YxiS is a small protein from bacteria of the order Bacillales. The site addressed here by an antibody Fv is a helical surface with exposed hydrophobic side chains, bordered by an acidic loop. Every structure and outcome below is a computed prediction, and none comes from an experiment.

Target sequence: MSRKDIEEQIIRDYERDEHMMILVFAQWCVNHDLDPHEVYLRAYPQQAANPALQQAITLTVSKDESDEILDDTLLGVLSLFGNEELAFVVTEEMQNRKKN

Starting antibody: VH: QVQLVQSGAEVKKPGASVKVSCKASGYKSTLQIINWVRQATGQGLEWMGWILLRADLSGYAQKFQGRVTMTRNTSISTAYMELSSLRSEDTAVYYCARANLSSEGLALAYWGQGTTVTVSS VL: QSVLTQPPSVSAAPGQKVTISCSGSSSNSLGNLVSWYQQLPGTAPKLLIYDNNKRPSGIPDRFSGSKSGTSATLGITGLQTGDEADYYCGTPDSSRKEIEVFGGGTKLTVL

Predicted starting complex, target first:
Amino acid sequence: MSRKDIEEQIIRDYERDEHMMILVFAQWCVNHDLDPHEVYLRAYPQQAANPALQQAITLTVSKDESDEILDDTLLGVLSLFGNEELAFVVTEEMQNRKKN
Amino acid sequence: QVQLVQSGAEVKKPGASVKVSCKASGYKSTLQIINWVRQATGQGLEWMGWILLRADLSGYAQKFQGRVTMTRNTSISTAYMELSSLRSEDTAVYYCARANLSSEGLALAYWGQGTTVTVSS
Amino acid sequence: QSVLTQPPSVSAAPGQKVTISCSGSSSNSLGNLVSWYQQLPGTAPKLLIYDNNKRPSGIPDRFSGSKSGTSATLGITGLQTGDEADYYCGTPDSSRKEIEVFGGGTKLTVL
């Protein structure tokens, strides 16, 4: 196995692992009447498309059909994958919900 | 009542593969993330990976990358873990486990009964 | 080498208090998501503590958890012979992208 083959396998594995984080995030957004795409763009304003986000959105269900996803659970998942930009944005949304 | 029911014990020869099933019942969550954890006799717990029941999304611990495949059959709420190229060191009890995201977060709140896999010549 | 370090065994008499430690490593300094699991002989693990110090429904308050710095502690008061089991700490590991890594386990003997 070449160095290039090893590196490509590592990249594919990493991308697959991010999908769980993005799915939890997307469903959390739906559960709070937020558009996951709009919230994601606030964290990454230069990103025109994210295939993992698009896939995750298609997999979400209405909030009436979903289990509650706790705020701390989402933050834990985002920390697991090192996604500090998104963690910051969702924290702002969590704070706004408490003010209302 | 949440339940995870696993398939029965298996005896395999070195070099073979084993496929363990885990049927989930008693809840309605569409984000059913099934974790697999194994435990060799007299040893500790070892996390192997996860799979989402509703889609082919999974992640594996680096130690098992290349030998483990996690699959699912959504219509019967069942997850599968297949471990190939078995060695005697793979003799263990294999557990499936699930987090309850609405209360215990990422902690593994629900466990199957375990499936004993014995690898011997 | 376990990512999380636990003593291999502890013991105490019925009615006494015992603590079990779980130490992080350079690759995992423990965060706010430490869990503790009890494994009675011949059974699957059972969740005792999540998020460092919270108890699931049905777990008596004589089981407690705490965390200080890179070390977490499970406390058991009013020790009973039925508490004799293996105990594991667990936490997510961001460096490995693993939802749970476990300590090596601690055997509690009630004498």

Antibody residues are marked HC (heavy chain) or LC (light chain) and numbered sequentially along each chain; unmarked residues belong to YxiS. Initially, HC Ile33, HC Trp50 and LC Ile99 surround the target's Met20, while HC Arg98 forms a salt bridge with Asp67. Each mutant is built on and compared with the baseline, the best design so far.

HC Arg54Tyr, HC Leu57Phe and LC Ser29Ile together come out behind in the prediction. In the baseline, HC Arg54 hydrogen-bonds to the Leu59 backbone and HC Leu57 rests against His19. The mutant cannot be placed reliably, so the effect of the rings on these contacts is unknown.

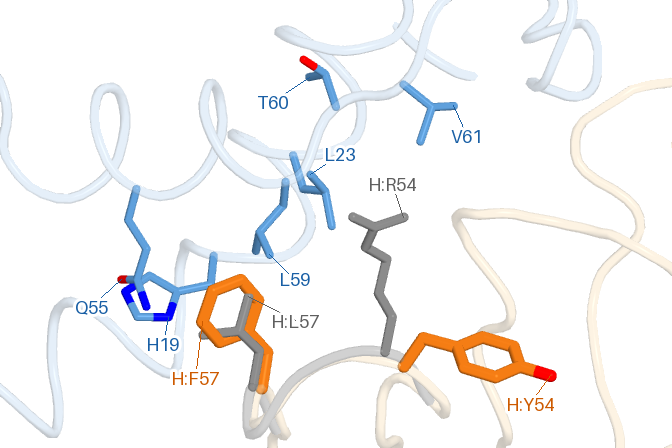
HC Leu57Phe and HC Arg54Tyr near His19, Gln55 and Leu59, with old side chains gray, new ones orange and target residues blue. In every panel, a dashed line is a polar contact in that particular model; the description keeps to bonds found in a majority of the models.

Pairing HC Leu57Ile with LC Glu98Arg is predicted to be damaging. The isoleucine merely preserves the His19 contact, and the arginine only grazes Asp13 and Leu80. Elsewhere, HC Thr30 gains packing against Ser66 while HC Ser29 loses it against Asp67, leaving no clear cause.

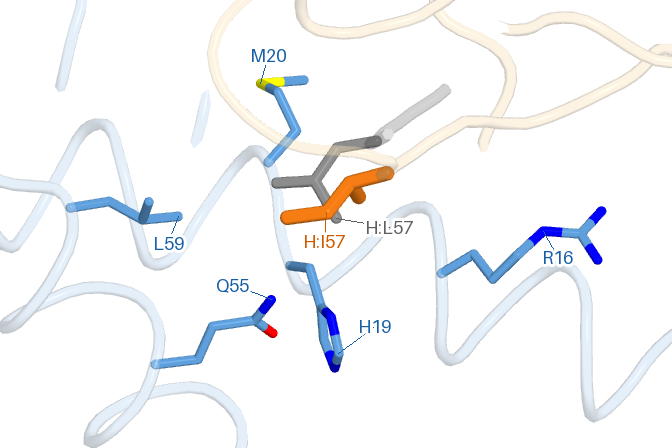
HC Leu57Ile beside the target's His19, Gln55 and Leu59.

HC Leu52Val, HC Arg54Phe, LC Ser94Ile and LC Glu98Leu are predicted to destabilize the complex. The shorter valine scarcely reaches Leu23, phenylalanine cannot donate arginine's hydrogen bond to Leu59, and the light chain loosens around Leu80. Hydrophobic side chains apparently offer little unless they meet the target.

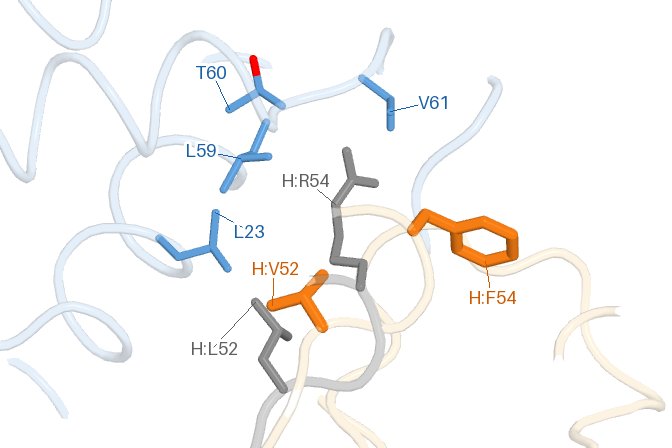
HC Leu52Val and HC Arg54Phe with the target's Leu23 and Leu59.

HC Ser29Pro with HC Leu57Tyr comes out ahead in the prediction, and both enter the baseline. Where leucine touched only His19, the tyrosine also lies against Leu23, Gln55 and Leu59 and hydrogen-bonds to the His19 backbone. A ring with a polar tip plausibly suits this partly hydrophobic patch. The proline gives up serine's hydrogen bond to Asp67, but HC Tyr27 makes one instead and HC Thr30 bonds to the Glu65 backbone, so either mutation may contribute.

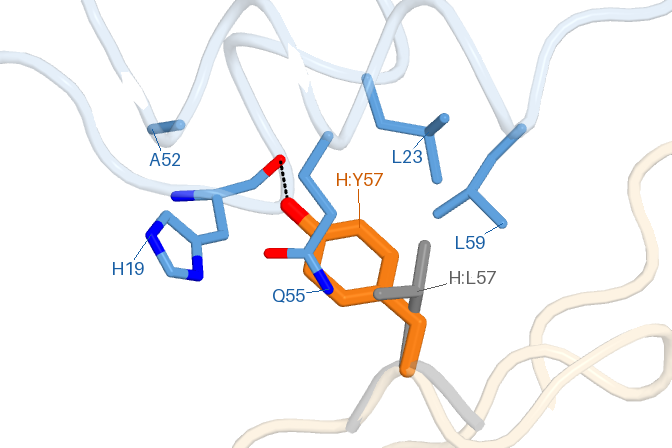
HC Leu57Tyr among the target's His19, Leu23, Gln55 and Leu59.

The combination of HC Trp50Ile, HC Leu101Arg, HC Gly105Thr and LC Leu33Tyr is predicted to be severely damaging. No dependable structure emerges. Removing the broad tryptophan from Met20 may be costly, as may placing a tyrosine where leucine fitted against Gly76 and Val77.

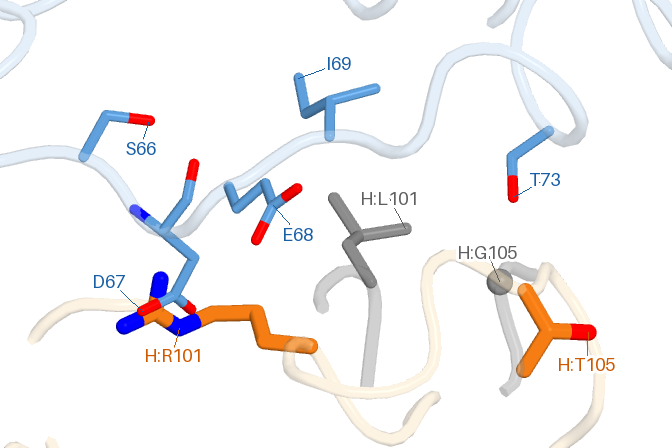
HC Leu101Arg and HC Gly105Thr near the target's Glu68, Ile69 and Thr73.

With LC Ser95Arg, LC Lys97Arg and LC Glu100Gln, the design falls behind in the prediction. LC Lys97 had bonded to the Glu15 backbone and touched Glu18, whereas its replacement lies against Tyr14 and Phe81. That lost hydrogen bond may matter, and the other two mutations add no lasting contact.

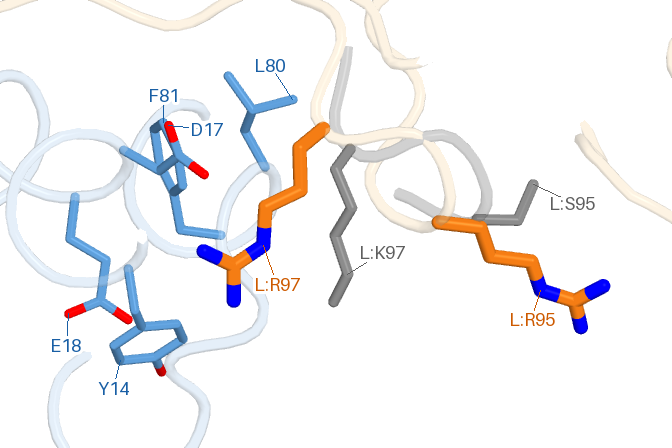
LC Lys97Arg and LC Ser95Arg with the target's Tyr14, Glu18 and Phe81.

HC Pro29His, HC Tyr57Glu, HC Ser103Phe and LC Lys97Arg are predicted to destabilize the complex greatly. The glutamate hydrogen-bonds to His19 and Gln55, and the histidine to Asp67, but tyrosine's packing against Leu23 and Leu59 disappears, as do the bonds from HC Tyr27 and HC Thr30. New polar contacts seem unable to repay these losses.

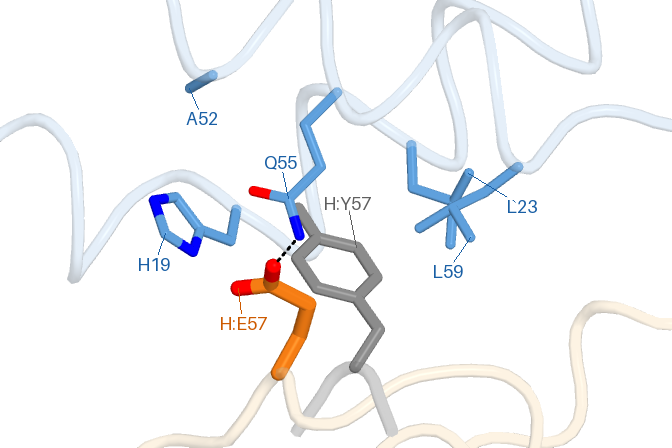
HC Tyr57Glu amid the target's His19, Leu23, Gln55 and Leu59.

A mutant carrying HC Pro29Ser, HC Arg54Tyr and LC Lys97Arg comes out behind in the prediction. The restored serine recovers its bond to Asp67, while HC Tyr27 and HC Thr30 lose their bonds to the acidic loop. The other mutations remove hydrogen bonds to the Leu59 and Glu15 backbones, probably making a poor trade overall.

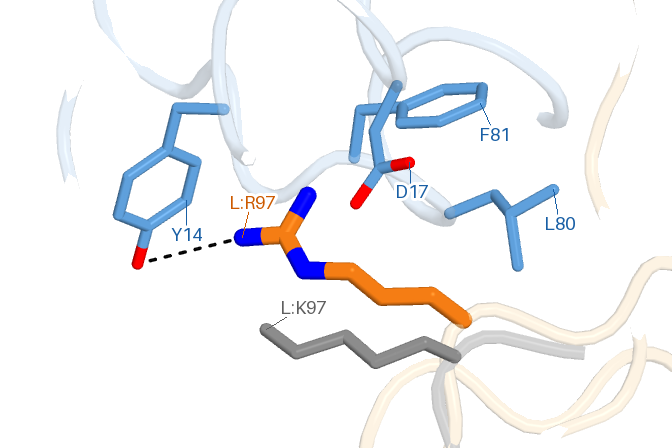
LC Lys97Arg near the target's Tyr14, Asp17 and Phe81.

HC Glu104Tyr plus LC Lys97Arg is predicted to be damaging. The arginine again trades lysine's contacts for Tyr14 and Phe81, without forming a salt bridge. HC position 104 has no stable partner before or after, although an indirect effect remains possible.

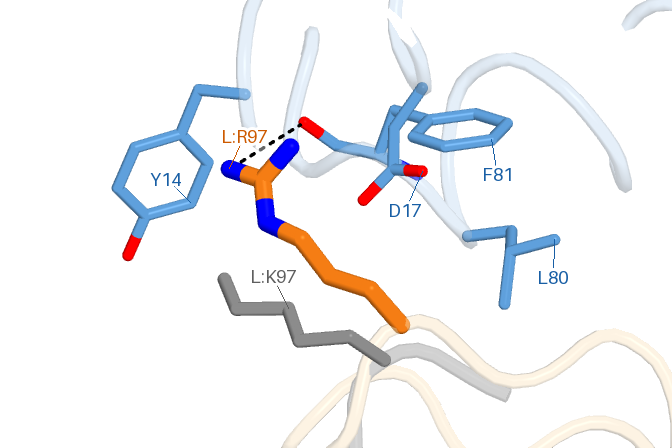
LC Lys97Arg alongside the target's Tyr14, Leu80 and Phe81.

HC Ile33Trp, HC Arg54Ala and LC Pro92Met leave the design behind in the prediction. The tryptophan keeps Met20 and reaches Val24, but alanine drops the Leu59 hydrogen bond, and methionine touches only Leu80 where proline also met Phe81. The losses appear to outweigh the added packing.

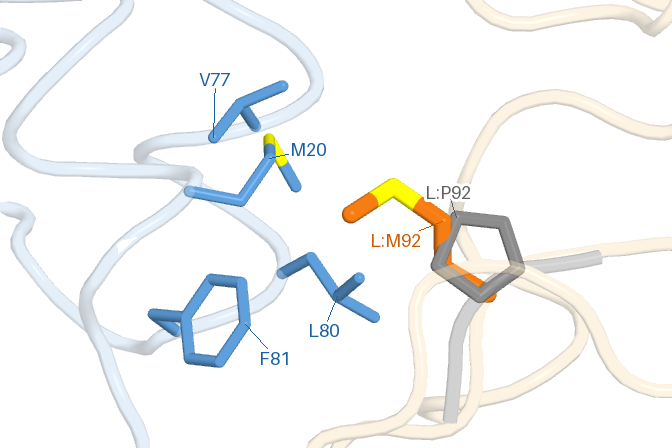
LC Pro92Met with the target's Met20, Leu80 and Phe81.

Together, HC Arg54Phe, HC Tyr57Asn and HC Ser102Met are predicted to be strongly destabilizing. The antibody shifts on the target, and the small asparagine bonds to the Arg16 backbone in place of all tyrosine's contacts. The Leu59 hydrogen bond also goes. Methionine finds Gln27, Asp67 and Ile69, seemingly too little compensation.

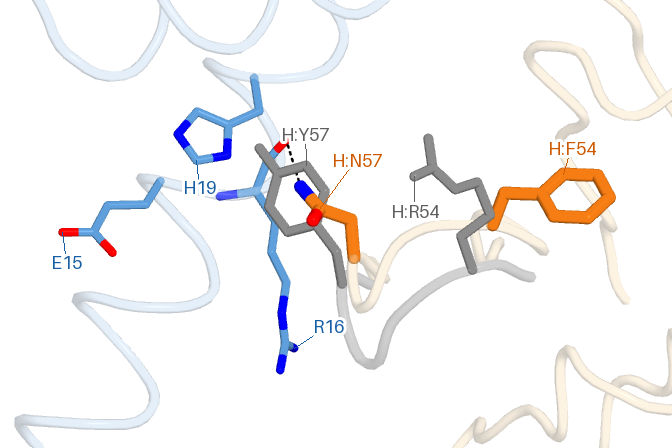
HC Tyr57Asn and HC Arg54Phe, shown with the target's Glu15, Arg16 and His19.

HC Arg54Tyr, HC Ala99Ile, HC Ser102Asn and LC Lys97Arg are predicted to be advantageous, and all four join the baseline. This time LC Arg97 forms a salt bridge with Glu18 while touching Phe81. HC Asn102 keeps serine's contact with Glu68 and adds a hydrogen bond between their backbones. Elsewhere, HC Lys28 bonds to the Ser66 backbone and HC Tyr57 to Gln55.

Neither HC Tyr54 nor HC Ile99 holds a consistent contact. Because HC Arg54Tyr and LC Lys97Arg also occur in losing mutants, their value probably depends on context, perhaps on how the other two mutations shape the third heavy-chain loop.

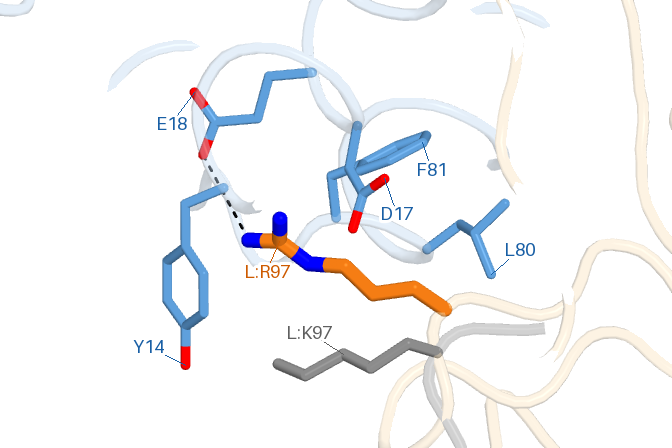
LC Lys97Arg beside the target's Asp17, Glu18 and Phe81.

The set HC Lys28His, HC Tyr57Thr and HC Asn102Lys comes out far behind in the prediction. Histidine lets go of Ser66 and Asp67, threonine retains only His19, and the backbone bonds to Glu68 and Leu70 vanish. The new lysine forms no salt bridge, so a positive charge near the acidic loop does not seem sufficient.

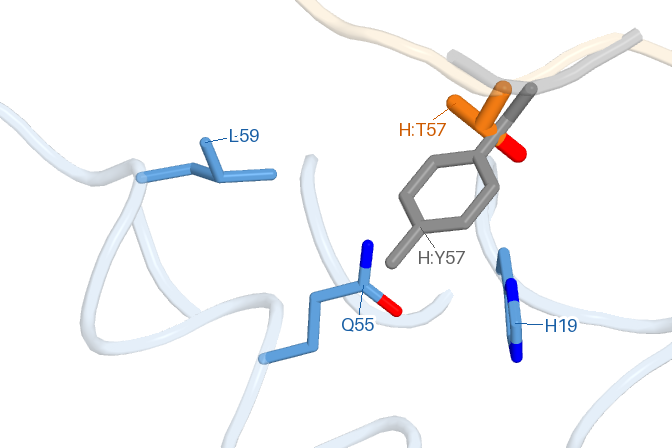
HC Tyr57Thr near the target's His19, Gln55 and Leu59.

LC Asn32Phe, LC Glu98Gln and LC Ile99Phe are predicted to stabilize the complex and are carried forward. LC Phe32 covers Ser79 and Leu80, where asparagine had no lasting contact, and LC Phe99 extends from Met20 to Leu80 and Phe81. LC Gln98 still only brushes Leu80, while LC Arg97 moves its salt bridge to Asp17. Burying the hydrophobic patch under two rings is the likely benefit, though neither is tested alone.

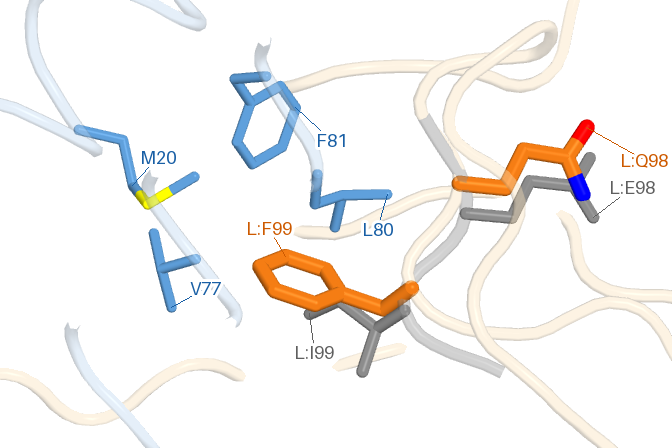
LC Ile99Phe and LC Glu98Gln with the target's Met20, Leu80 and Phe81.

Introducing HC Tyr57Arg, HC Asn102Ser and LC Phe99Tyr is predicted to be highly damaging. The modelled placement is too uncertain to interpret. Possible causes include losing tyrosine's fit against His19 and Gln55, and pushing a hydroxyl into the nonpolar patch around Met20.

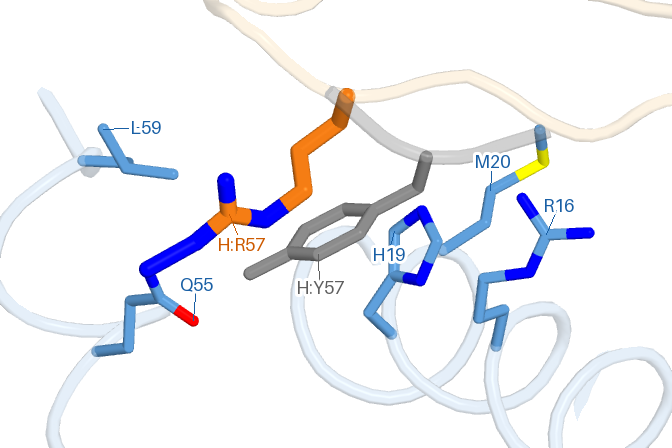
HC Tyr57Arg by the target's His19, Gln55 and Leu59.

HC Ala55Trp with LC Arg97Thr falls behind in the prediction. Tryptophan gains packing against Leu23 and Leu59, but the short threonine keeps only Phe81, surrendering Tyr14 and the Asp17 salt bridge. HC Lys28 also leaves the acidic loop, and these losses presumably dominate.

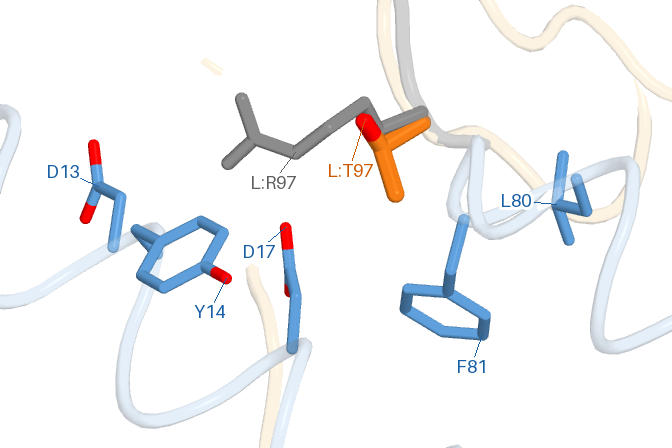
LC Arg97Thr near the target's Tyr14, Asp17 and Phe81.

HC Leu101Ala, LC Asp93Glu and LC Gln98Met are predicted to destabilize the complex severely, and no reliable arrangement is found. In the baseline, HC Leu101 rests on Ile69 and pairs its backbone with Leu70, while both light-chain residues merely skim Leu80. Shortening the leucine is therefore the main suspect.

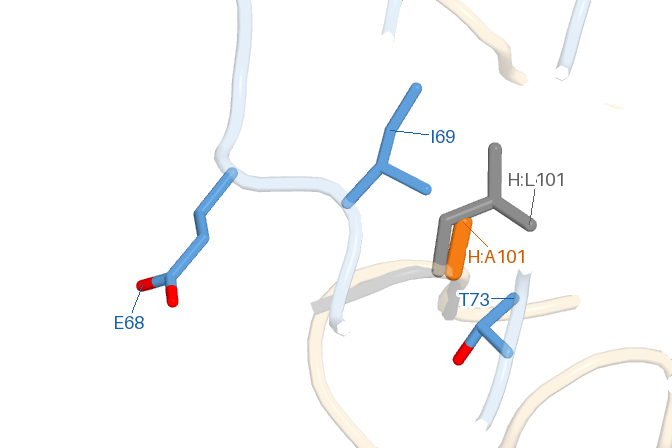
HC Leu101Ala beside the target's Glu68, Ile69 and Thr73.

The best design overall comes out far ahead of the start in the prediction, with a confidently modelled interface. It carries HC Ser29Pro, HC Arg54Tyr, HC Leu57Tyr, HC Ala99Ile and HC Ser102Asn, together with LC Asn32Phe, LC Lys97Arg, LC Glu98Gln and LC Ile99Phe.

Final antibody: VH: QVQLVQSGAEVKKPGASVKVSCKASGYKPTLQIINWVRQATGQGLEWMGWILLYADYSGYAQKFQGRVTMTRNTSISTAYMELSSLRSEDTAVYYCARINLNSEGLALAYWGQGTTVTVSS VL: QSVLTQPPSVSAAPGQKVTISCSGSSSNSLGFLVSWYQQLPGTAPKLLIYDNNKRPSGIPDRFSGSKSGTSATLGITGLQTGDEADYYCGTPDSSRRQFEVFGGGTKLTVL

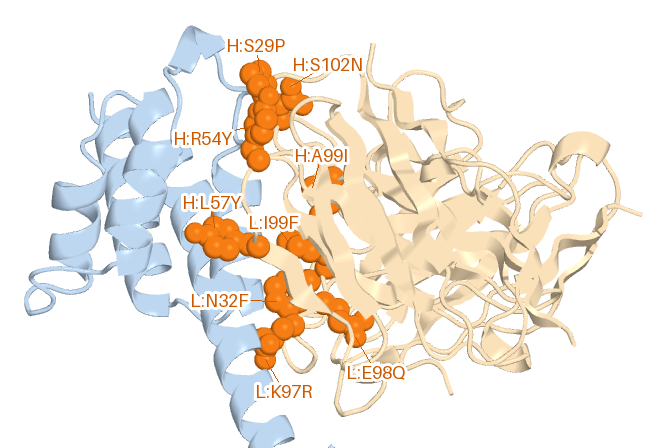
The final complex, with YxiS pale blue, the antibody pale orange and side chains that differ from the start as orange spheres.

On the helices of YxiS, the predictions favor well-placed aromatic side chains: tyrosine at HC 57 against His19 and Gln55, tryptophan at HC 50 on Met20, and phenylalanines at LC 32 and LC 99 over the patch around Leu80. Along the acidic loop, they favor backbone pairing through HC Leu101 and HC Asn102, supported by HC Lys28. Positive charge appears most useful where it finds a partner, as HC Arg98 does with Asp67 and LC Arg97 with Asp17.

The predictions disfavor adding bulk or charge at the expense of established contacts. Above all, they argue against replacing HC Tyr57 or HC Leu101, since every large setback alters one of them, though always alongside other mutations.